Interviewer: The target is a DUF2541 family protein from a Lentisphaerota bacterium: MKKWAWALLIVLLGAAVAMGGKKKDRWEALTELSAGKDAKEVAVNRSIRMVQIECLDGSVIINTLVVREGGAKDALTVGRRFNAGDKQDLDLGRVRNVTGLRISDGGRGRYRVSTK

The starting binder is a nanobody: QVQLVESGGGLVQAGGSLRLSCAASGYTLNNVSVGWFRQAPGKEREGVAAMSPSGGITLYADSVKGRFTISRDKGKNTVYLQMDSLKPEDTATYYCAALGLYGSYGDVYHWGQGTQVTVSS

Computed backbone of the complex, before any changes:
Amino acid sequence: MKKWAWALLIVLLGAAVAMGGKKKDRWEALTELSAGKDAKEVAVNRSIRMVQIECLDGSVIINTLVVREGGAKDALTVGRRFNAGDKQDLDLGRVRNVTGLRISDGGRGRYRVSTK
Amino acid sequence: QVQLVESGGGLVQAGGSLRLSCAASGYTLNNVSVGWFRQAPGKEREGVAAMSPSGGITLYADSVKGRFTISRDKGKNTVYLQMDSLKPEDTATYYCAALGLYGSYGDVYHWGQGTQVTVSS
Repeated sequence: MKKWAWALLIVLLGAAVAMGGKKKDRWEALTELSAGKDAKEVAVNRSIRMVQIECLDGSVIINTLVVREGGAKDALTVGRRFNAGDKQDLDLGRVRNVTGLRISDGGRGRYRVSTK
Repeated sequence: QVQLVESGGGLVQAGGSLRLSCAASGYTLNNVSVGWFRQAPGKEREGVAAMSPSGGITLYADSVKGRFTISRDKGKNTVYLQMDSLKPEDTATYYCAALGLYGSYGDVYHWGQGTQVTVSS
């Protein structure tokens, strides 16, 4: 239900953005996650060039980000602590047809993952 | 034995440029994430830039985005930081780091010894 709901919202927002301005220049929120011991898997299934991690509250550690393109993957060790309000942009070097992200995290905060 | 050796630091006026190099010996950088960090006196060490093993994913601190560029030459086992439009607040000791598996515990840093960058007004 929740993934279906935000997927439908993204489609509607995409249509509205196309009518009103540049779509690719805006961050689109993908999900919000609570940092913890288990790595997070996030479905993407769209063409993106950029990922942003923003700490919303508490303190979050981001260890590794894996970017999946079907069976292929690329990984970056981030190795950084984020306090509330901290942001980190990651440039994927090109537009990629990203199927998913795997995020290894820690700490006791919440963070937002956005794409563009 | 593993060594990361930074070079290219120095004194430069605001608006100037420097290129830092980090040469690795005893360890290949080809299969690890690499990064640059900096530490100003009285402050915590902070990440400046990082690059995936493939070179395909990069990140930059907001304070240096658009001014600094990380790159690597896999043939020379060397990582670079091009620093343009330098500001006094960029003054710090700069360290390169290998971010990867060393031993059995996952993400283990190898640090260089550091190179001083001083930006005068």

Where does it sit?

Designer: Mostly against the target's strands. In CDR2, binder Ile57 and Leu59 cover a hydrophobic patch around target Leu76 and Leu90, while Ser54 hydrogen-bonds to target Asp74. From the framework, binder Lys65 forms a salt bridge with target Asp89. All structures and binding effects here are predictions, and none is measured.

Numbering runs sequentially along each chain, without an antibody scheme. Substituted residues are the binder's, and the partners named for them are the target's. Each variant is compared with its parent, the best design so far.

Interviewer: Take Ile57Phe/Leu59Val. Ile57 lies against Val67, Asp74, Ala75, Leu76, Leu90 and Leu92, and Leu59 against Leu76, Val78, Gln88 and Leu90. If built, would this variant beat the parent?

Designer: Probably not; it is predicted to fall far short, with no reliable placement on the target. Both residues stay hydrophobic, so shape may matter: a ring could crowd the patch, and valine could leave a gap.

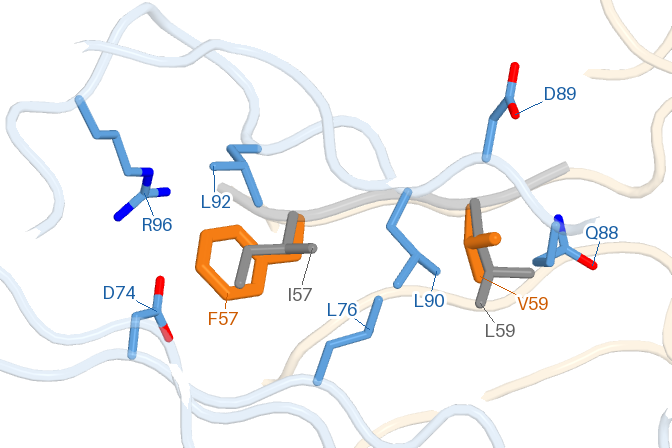
Ile57Phe/Leu59Val near target Leu76, Leu90 and Leu92, with old side chains gray, new ones orange and target residues blue. Each close-up shows one of several predicted models, with close polar atoms joined by dashes; the discussion ignores those that don't recur across predictions.

Interviewer: Would Ser33Arg/Ile57Thr disrupt binding? Ser33, in CDR1, rests against Thr77 and hydrogen-bonds to its backbone, and Ile57 covers the patch.

Designer: Yes, predicted binding is severely disrupted, and no convincing complex emerges. Arginine may be too long for that spot, and threonine puts a hydroxyl among leucines. Either could be responsible.

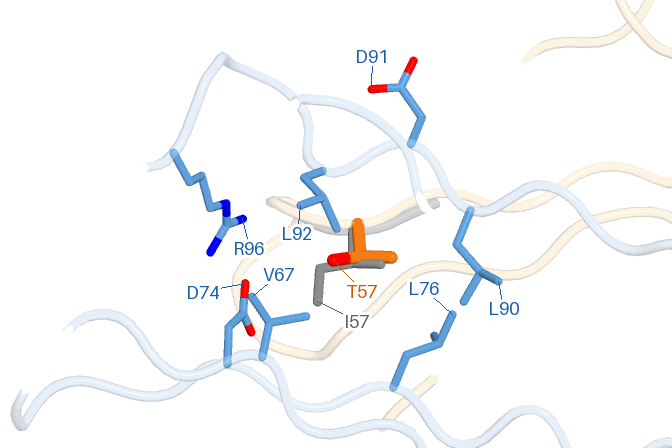
Ile57Thr near target Val67, Leu76 and Leu92, laid onto the parent's pose.

Interviewer: Ser52 touches Leu76, and Thr58 makes a backbone-to-backbone hydrogen bond with Asp91. Does Ser52Phe/Thr58Asn tighten or loosen the modelled complex?

Designer: It loosens it greatly, leaving the pose uncertain. Asparagine could in principle keep a backbone bond, so I suspect the phenylalanine lacks room.

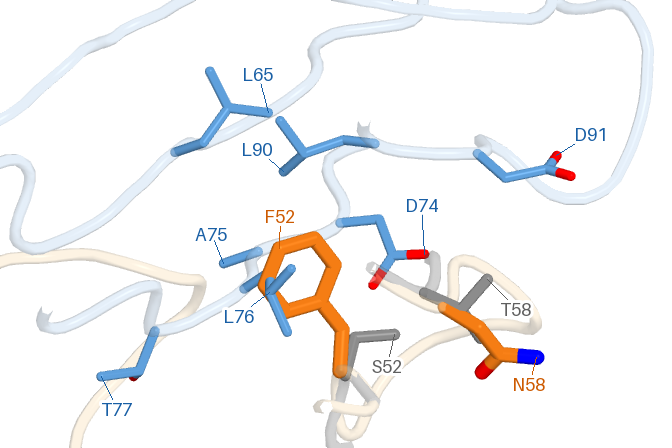
Ser52Phe/Thr58Asn near target Leu76 and Asp91, laid onto the parent's pose.

Interviewer: How would you categorise Leu59Gln/Asp107Asn? Leu59 sits on the patch, while Asp107, in CDR3, has no stable partner.

Designer: Strongly affinity-reducing in the prediction, with no dependable docking. Burying a polar amide against Leu76 and Val78 is probably costly, though losing the charge at 107 may contribute.

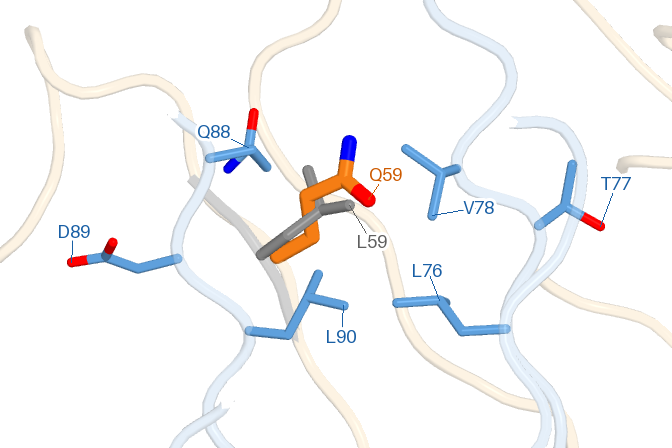
Leu59Gln near target Leu76, Val78 and Leu90.

Interviewer: Leu101Gly/Asp107Glu changes two CDR3 residues without lasting target contacts. Would it outdo the parent?

Designer: Most likely, yes; predicted binding improves, and this becomes the parent. The Gly101 backbone hydrogen-bonds to Thr64, while Glu107 has no steady partner. Glycine may let the loop approach more closely, but the two effects can't be separated.

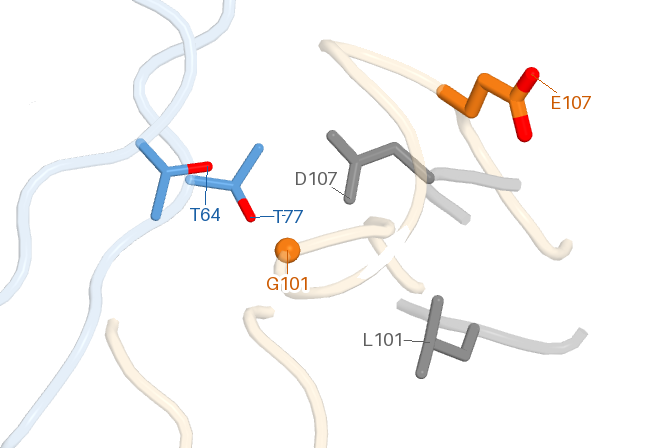
Leu101Gly/Asp107Glu near target Thr64 and Thr77, with the old binder laid onto the new pose.

Interviewer: The backbone of Gly56, in CDR2, hydrogen-bonds to Gly93 and Arg96, and binder Ser104, in CDR3, has no regular contact. Would Gly56Ser/Ser104Asp disrupt binding?

Designer: Yes, badly, by the prediction; the nanobody finds no settled position. Serine might alter the CDR2 turn in this setting, or the added charge might disturb CDR3.

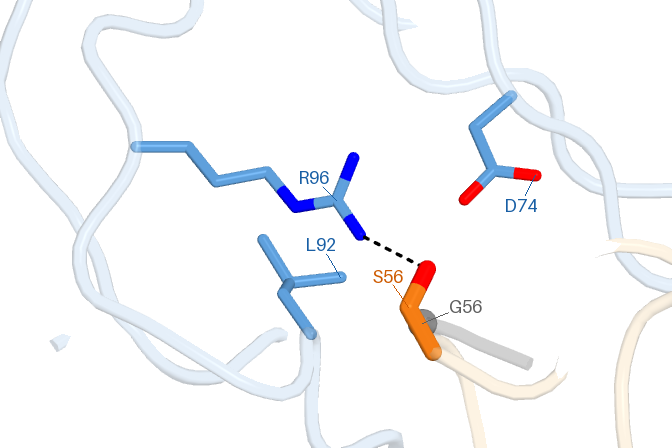
Gly56Ser near target Asp74, Leu92 and Arg96.

Interviewer: Gly56Ser/Tyr102Phe pairs the same glycine substitution with a change to CDR3's Tyr102, which leans on Ala75. Is the modelled complex tighter or looser?

Designer: Much looser, with no trustworthy pose. Phenylalanine keeps the ring and drops only the hydroxyl, which casts suspicion on Ser56 in this parent without isolating it.

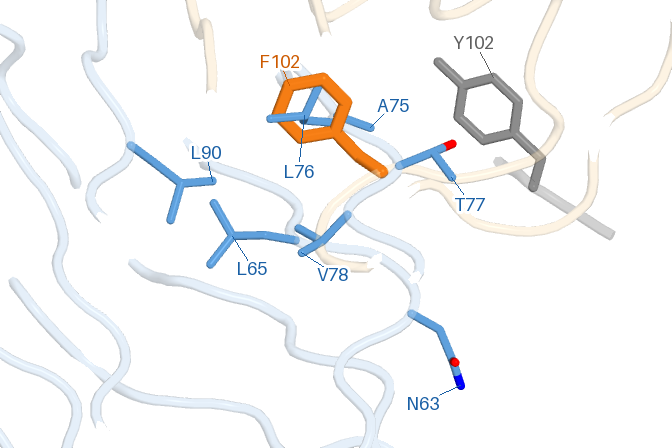
Tyr102Phe near target Asn63, Ala75 and Leu76, laid onto the parent's pose.

Interviewer: Categorise Gly56Ser/Gly101Tyr/Tyr102Ser, which replaces the residues meeting Gly93 and Arg96, Thr64, and Ala75, respectively.

Designer: Sharply affinity-reducing, as computed. Ser56 keeps the Gly93 bond and gains one to Asp74, but loses Arg96. Tyr101 takes over Ala75 and gives up Thr64, and Ser102 has no stable partner. Binder Ser33 also loses a bond to Thr77. The losses apparently outweigh the gains.

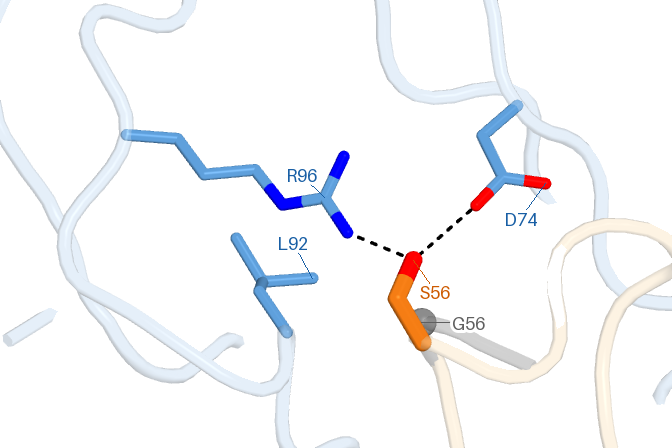
Gly56Ser near target Asp74, Leu92 and Arg96.

Interviewer: In this parent, Ser33 bonds to the backbone and side chain of Thr77, and Ser52 bonds to Asp74 while touching Leu76. Would Ser33Phe/Ser52Asn bind better?

Designer: Probably not; it is expected to be far weaker, and no clear docking is found. Both replacements are larger, and these positions may lie too close to the target strand to hold them.

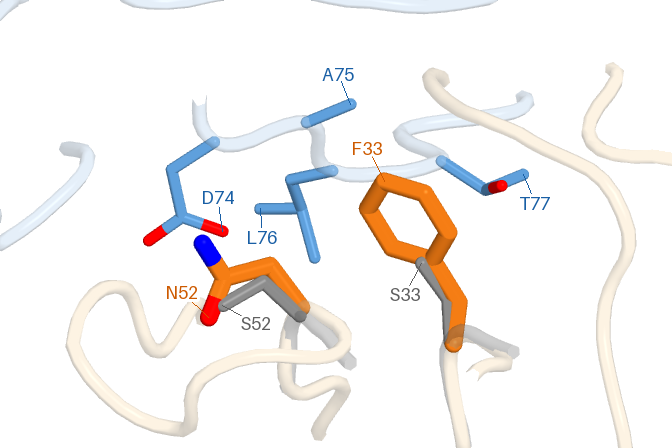
Ser33Phe/Ser52Asn near target Asp74, Leu76 and Thr77, laid onto the parent's pose.

Interviewer: Would Ser52Tyr/Tyr105Glu disrupt binding? Ser52 meets Asp74 and Leu76, and Tyr105, in CDR3, rests on Ile61.

Designer: Yes, the predicted disruption is large, and the placement becomes unreliable. Tyrosine keeps a hydroxyl but carries it much farther out, so crowding at 52 is plausible. Glutamate would also be a poor partner for isoleucine.

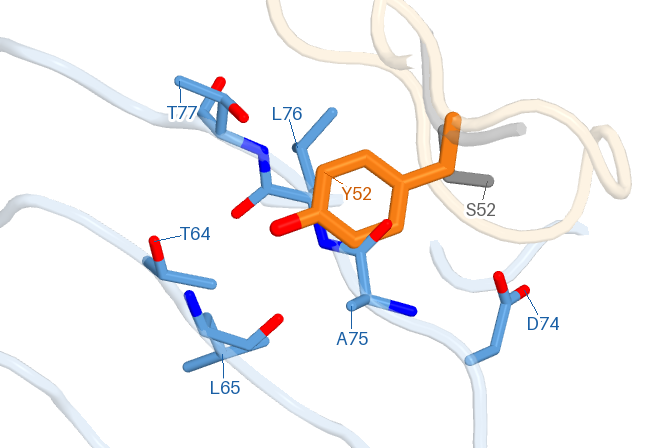
Ser52Tyr near target Asp74, Ala75 and Leu76, laid onto the parent's pose.

Interviewer: Next is Met51Phe/Gly56Tyr/Tyr105Val. Met51, in CDR2, only grazes Leu76, Gly56 bonds to Gly93 and Arg96, and Tyr105 touches Ile61. Does the modelled complex tighten or loosen?

Designer: It loosens drastically, and no credible arrangement appears. Two new rings may distort CDR2, although three simultaneous changes leave the cause open.

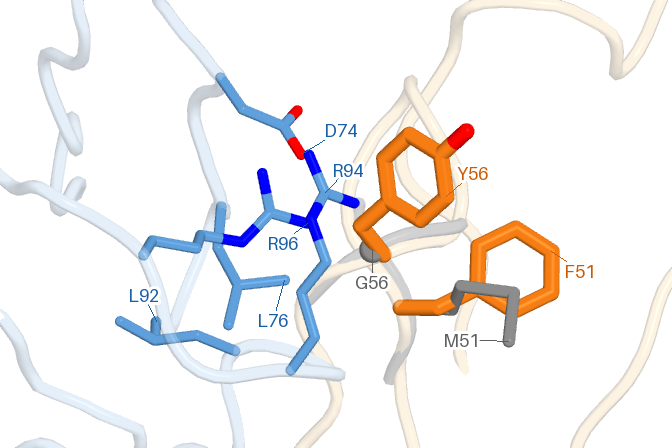
Gly56Tyr and Met51Phe near target Asp74, Leu76 and Arg96.

Interviewer: Ser54 hydrogen-bonds to Asp74, and the Thr58 backbone to Asp91. Which category fits Ser54Trp/Thr58Pro?

Designer: Heavily affinity-reducing in the model, which cannot place the binder with confidence. Tryptophan replaces a small hydroxyl with bulk, and proline lacks a backbone NH and restricts the chain, so both bonds are probably at risk.

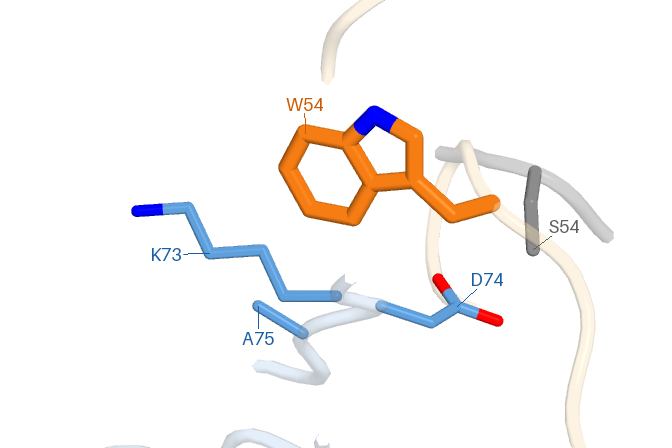
Ser54Trp near target Lys73, Asp74 and Ala75, laid onto the parent's pose.

Interviewer: Ser54Ala/Ile57Leu changes the serine bonded to Asp74 and the isoleucine over the patch. Would it beat the parent?

Designer: Probably not; the prediction has it falling short. Ala54 merely brushes Asp74. Leu57 keeps most of the patch, trading Leu90 for Ala75, and binder Ser33 loses a bond to Thr77. The missing hydroxyl and the different branching could each cost something.

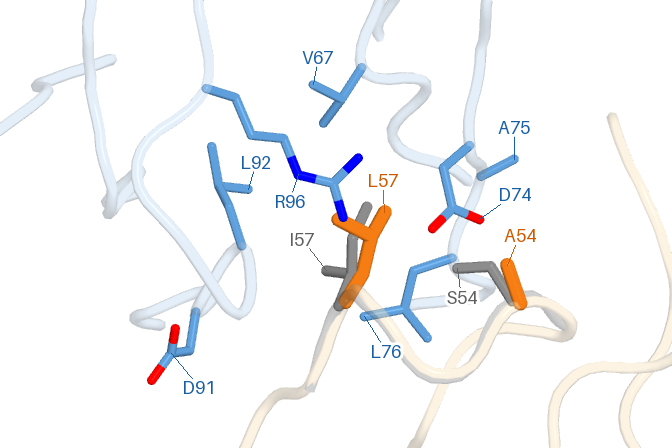
Ser54Ala/Ile57Leu near target Asp74, Leu76 and Leu92.

Interviewer: Would Ser33Ala/Pro53Ser/Gly56Ser disrupt binding? Ser33 bonds to Thr77, Pro53 in CDR2 skims Ala75, and Gly56 bonds to Gly93 and Arg96.

Designer: No, it greatly enhances predicted binding and becomes the parent. Ser53 hydrogen-bonds to Asp74 and the Ala75 backbone, using both its hydroxyl and its own backbone. Ser56 bonds to Asp74 and Arg96, and Ala33 nestles against Ala75 and Leu76.

The pose shifts too. In the framework, binder Phe37 now meets Thr77 and Gly79, and binder Glu44 forms a salt bridge with Arg81. Binder Ile57 leaves Val67, and Thr58 and Tyr60 lose their backbone bonds to Asp91 and Gln88.

Interviewer: Why would Ser56 fit now?

Designer: Its effect seems to depend on its neighbours. Removing proline frees a backbone NH and may let the loop gather its serines around Asp74, but no single substitution can take the credit.

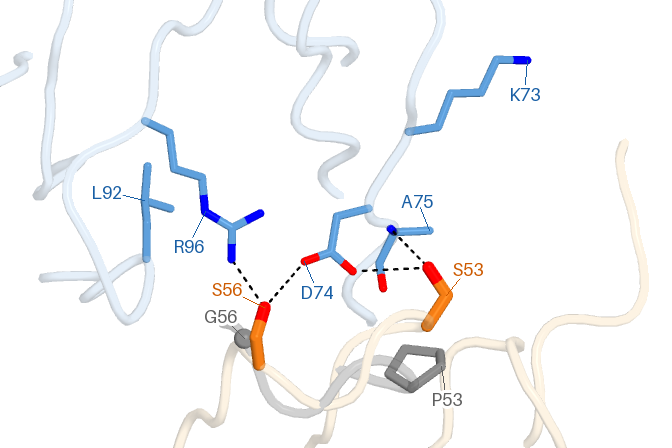
Pro53Ser and Gly56Ser near target Asp74, Ala75 and Arg96.

Interviewer: Ser54 now bonds to Asp74 through backbone and side chain, and Ile57 touches Leu76, Leu92 and Arg96. Does Ser54Asp/Ile57Leu tighten or loosen the modelled complex?

Designer: It loosens it severely, with no well-defined pose. Aspartate puts a negative charge beside Asp74, so repulsion is likely, though Leu57 may share the blame.

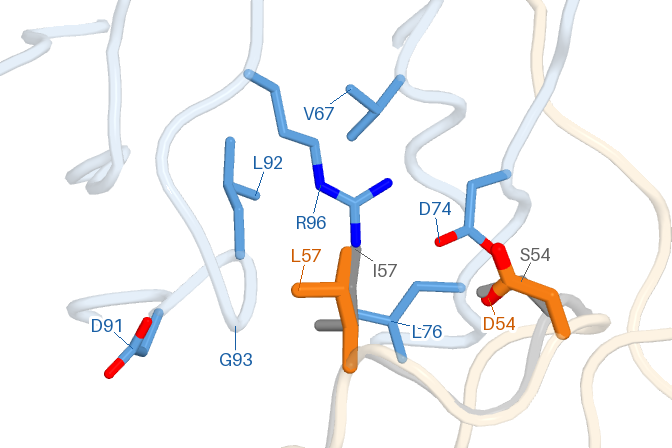
Ser54Asp/Ile57Leu near target Asp74, Leu76 and Leu92, laid onto the parent's pose.

Interviewer: Categorise Ser52Arg/Thr58Val. Ser52 still meets Asp74 and Leu76, while Thr58 now lacks a steady partner.

Designer: Predicted to be strongly affinity-reducing, without a reliable complex. Arginine's charge might seem to suit Asp74, but it probably cannot fit where serine does.

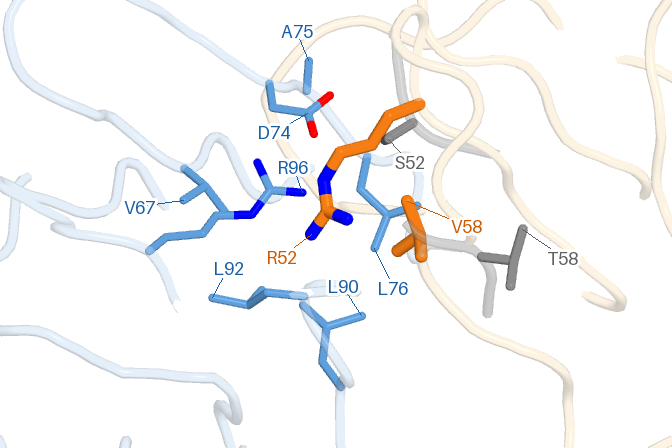
Ser52Arg/Thr58Val near target Asp74, Leu76 and Leu92, laid onto the parent's pose.

Interviewer: Ser52Ile/Leu99Phe replaces that serine and a CDR3 leucine in light contact with Thr64 and Ala75. Would it surpass the parent?

Designer: Probably not; predicted binding is far poorer and the docking uncertain. Isoleucine adds bulk and cannot bond to Asp74. Each larger residue at 52 has fared badly, suggesting a tight space, though always alongside another substitution.

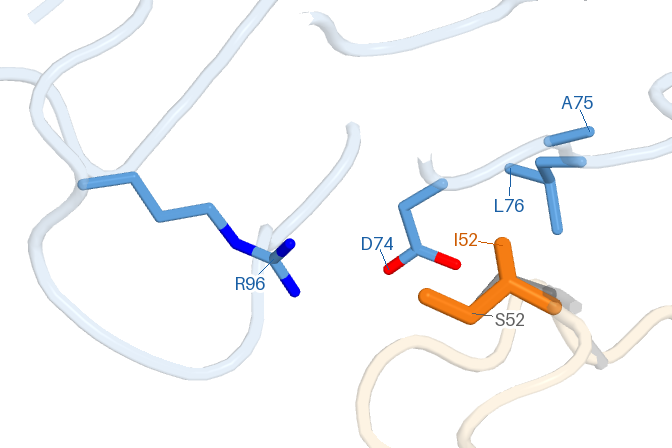
Ser52Ile near target Asp74, Ala75 and Leu76, laid onto the parent's pose.

Interviewer: Would Val34Ala/Ser53Ala/Ser56Gly disrupt binding? Val34, in CDR1, has no consistent contact, Ser53 bonds to Asp74 and Ala75, and Ser56 to Asp74 and Arg96.

Designer: Yes, predicted binding weakens. Ala53 keeps only the bonds made by its backbone, and Gly56 just brushes Leu92, Gly93 and Arg96. Ala34 stays out of contact. This suggests the hydroxyls matter in this pose, although an internal effect of Ala34 is possible.

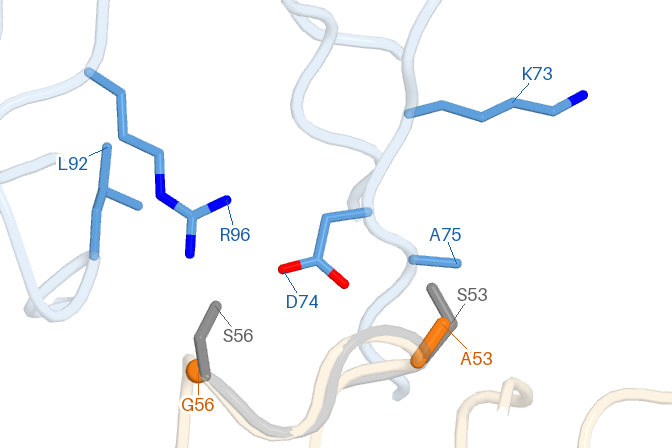
Ser53Ala and Ser56Gly near target Asp74, Ala75 and Arg96.

Interviewer: In CDR3, Tyr105 now has no stable partner, while Tyr109 bonds to Thr64 and Thr77 and rests against the latter. Does Tyr105Asn/Tyr109His tighten or loosen the modelled complex?

Designer: It tightens it, and the variant is carried forward. His109 keeps the bond and packing with Thr77 but loses the Thr64 bond, and Asn105 lightly touches Lys37. Those contacts don't explain the gain; smaller side chains may let the loop settle better.

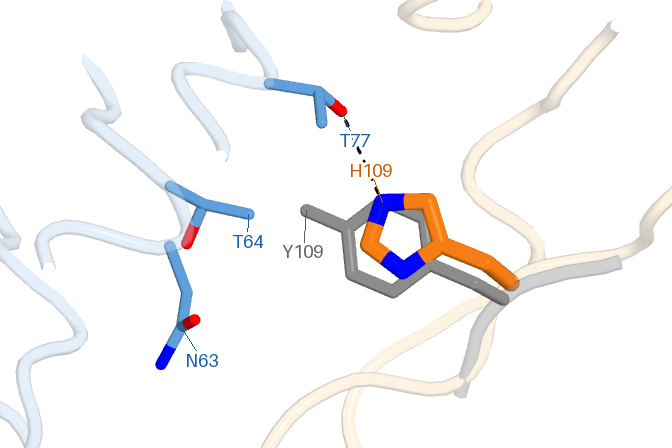
Tyr109His near target Asn63, Thr64 and Thr77.

Interviewer: Which design is best overall?

Designer: That one, with a confidently modelled interface and far better predicted binding than the start. It carries Ser33Ala/Pro53Ser/Gly56Ser/Leu101Gly/Tyr105Asn/Asp107Glu/Tyr109His, and its sequence is: QVQLVESGGGLVQAGGSLRLSCAASGYTLNNVAVGWFRQAPGKEREGVAAMSSSGSITLYADSVKGRFTISRDKGKNTVYLQMDSLKPEDTATYYCAALGGYGSNGEVHHWGQGTQVTVSS

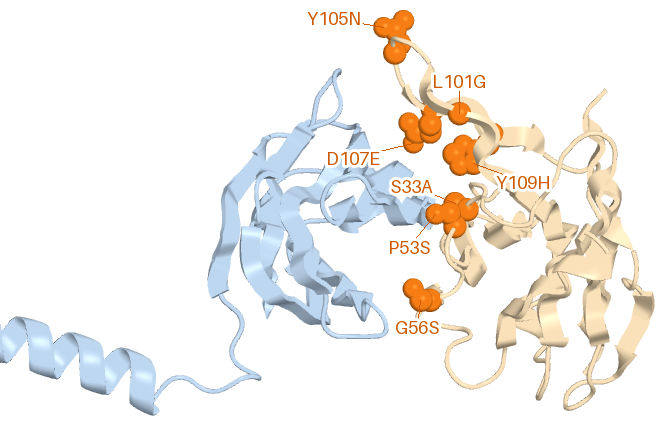
The whole final complex, with the target pale blue, the binder pale orange and side chains that differ from the start as orange spheres.

Interviewer: What does this target want from a binder?

Designer: The predictions favor small hydrogen-bonding side chains around target Asp74, supplied by serines at binder positions 52, 53, 54 and 56, with Ser53 also pairing with the target's Ala75 backbone. Beside them, they favor aliphatic cover for the target's Leu76 patch from binder Ile57 and Leu59, and a small residue such as alanine at 33.

Binder Phe37 and His109 supply rings against target Thr77, and binder Glu44 a charge opposite target Arg81. In CDR3, the favored design has glycine at 101, Tyr102 against target Arg102, and Glu107 touching target Thr64 and bonding to target Ser104.

The predictions argue against bulk at binder positions 33, 52, 54 and 56, a negative charge beside target Asp74, and polar or reshaped side chains at binder 57 and 59. These preferences are inferred from combined substitutions, and as Ser56 illustrates, a residue found in poor variants can belong in a favored one once its neighbours change.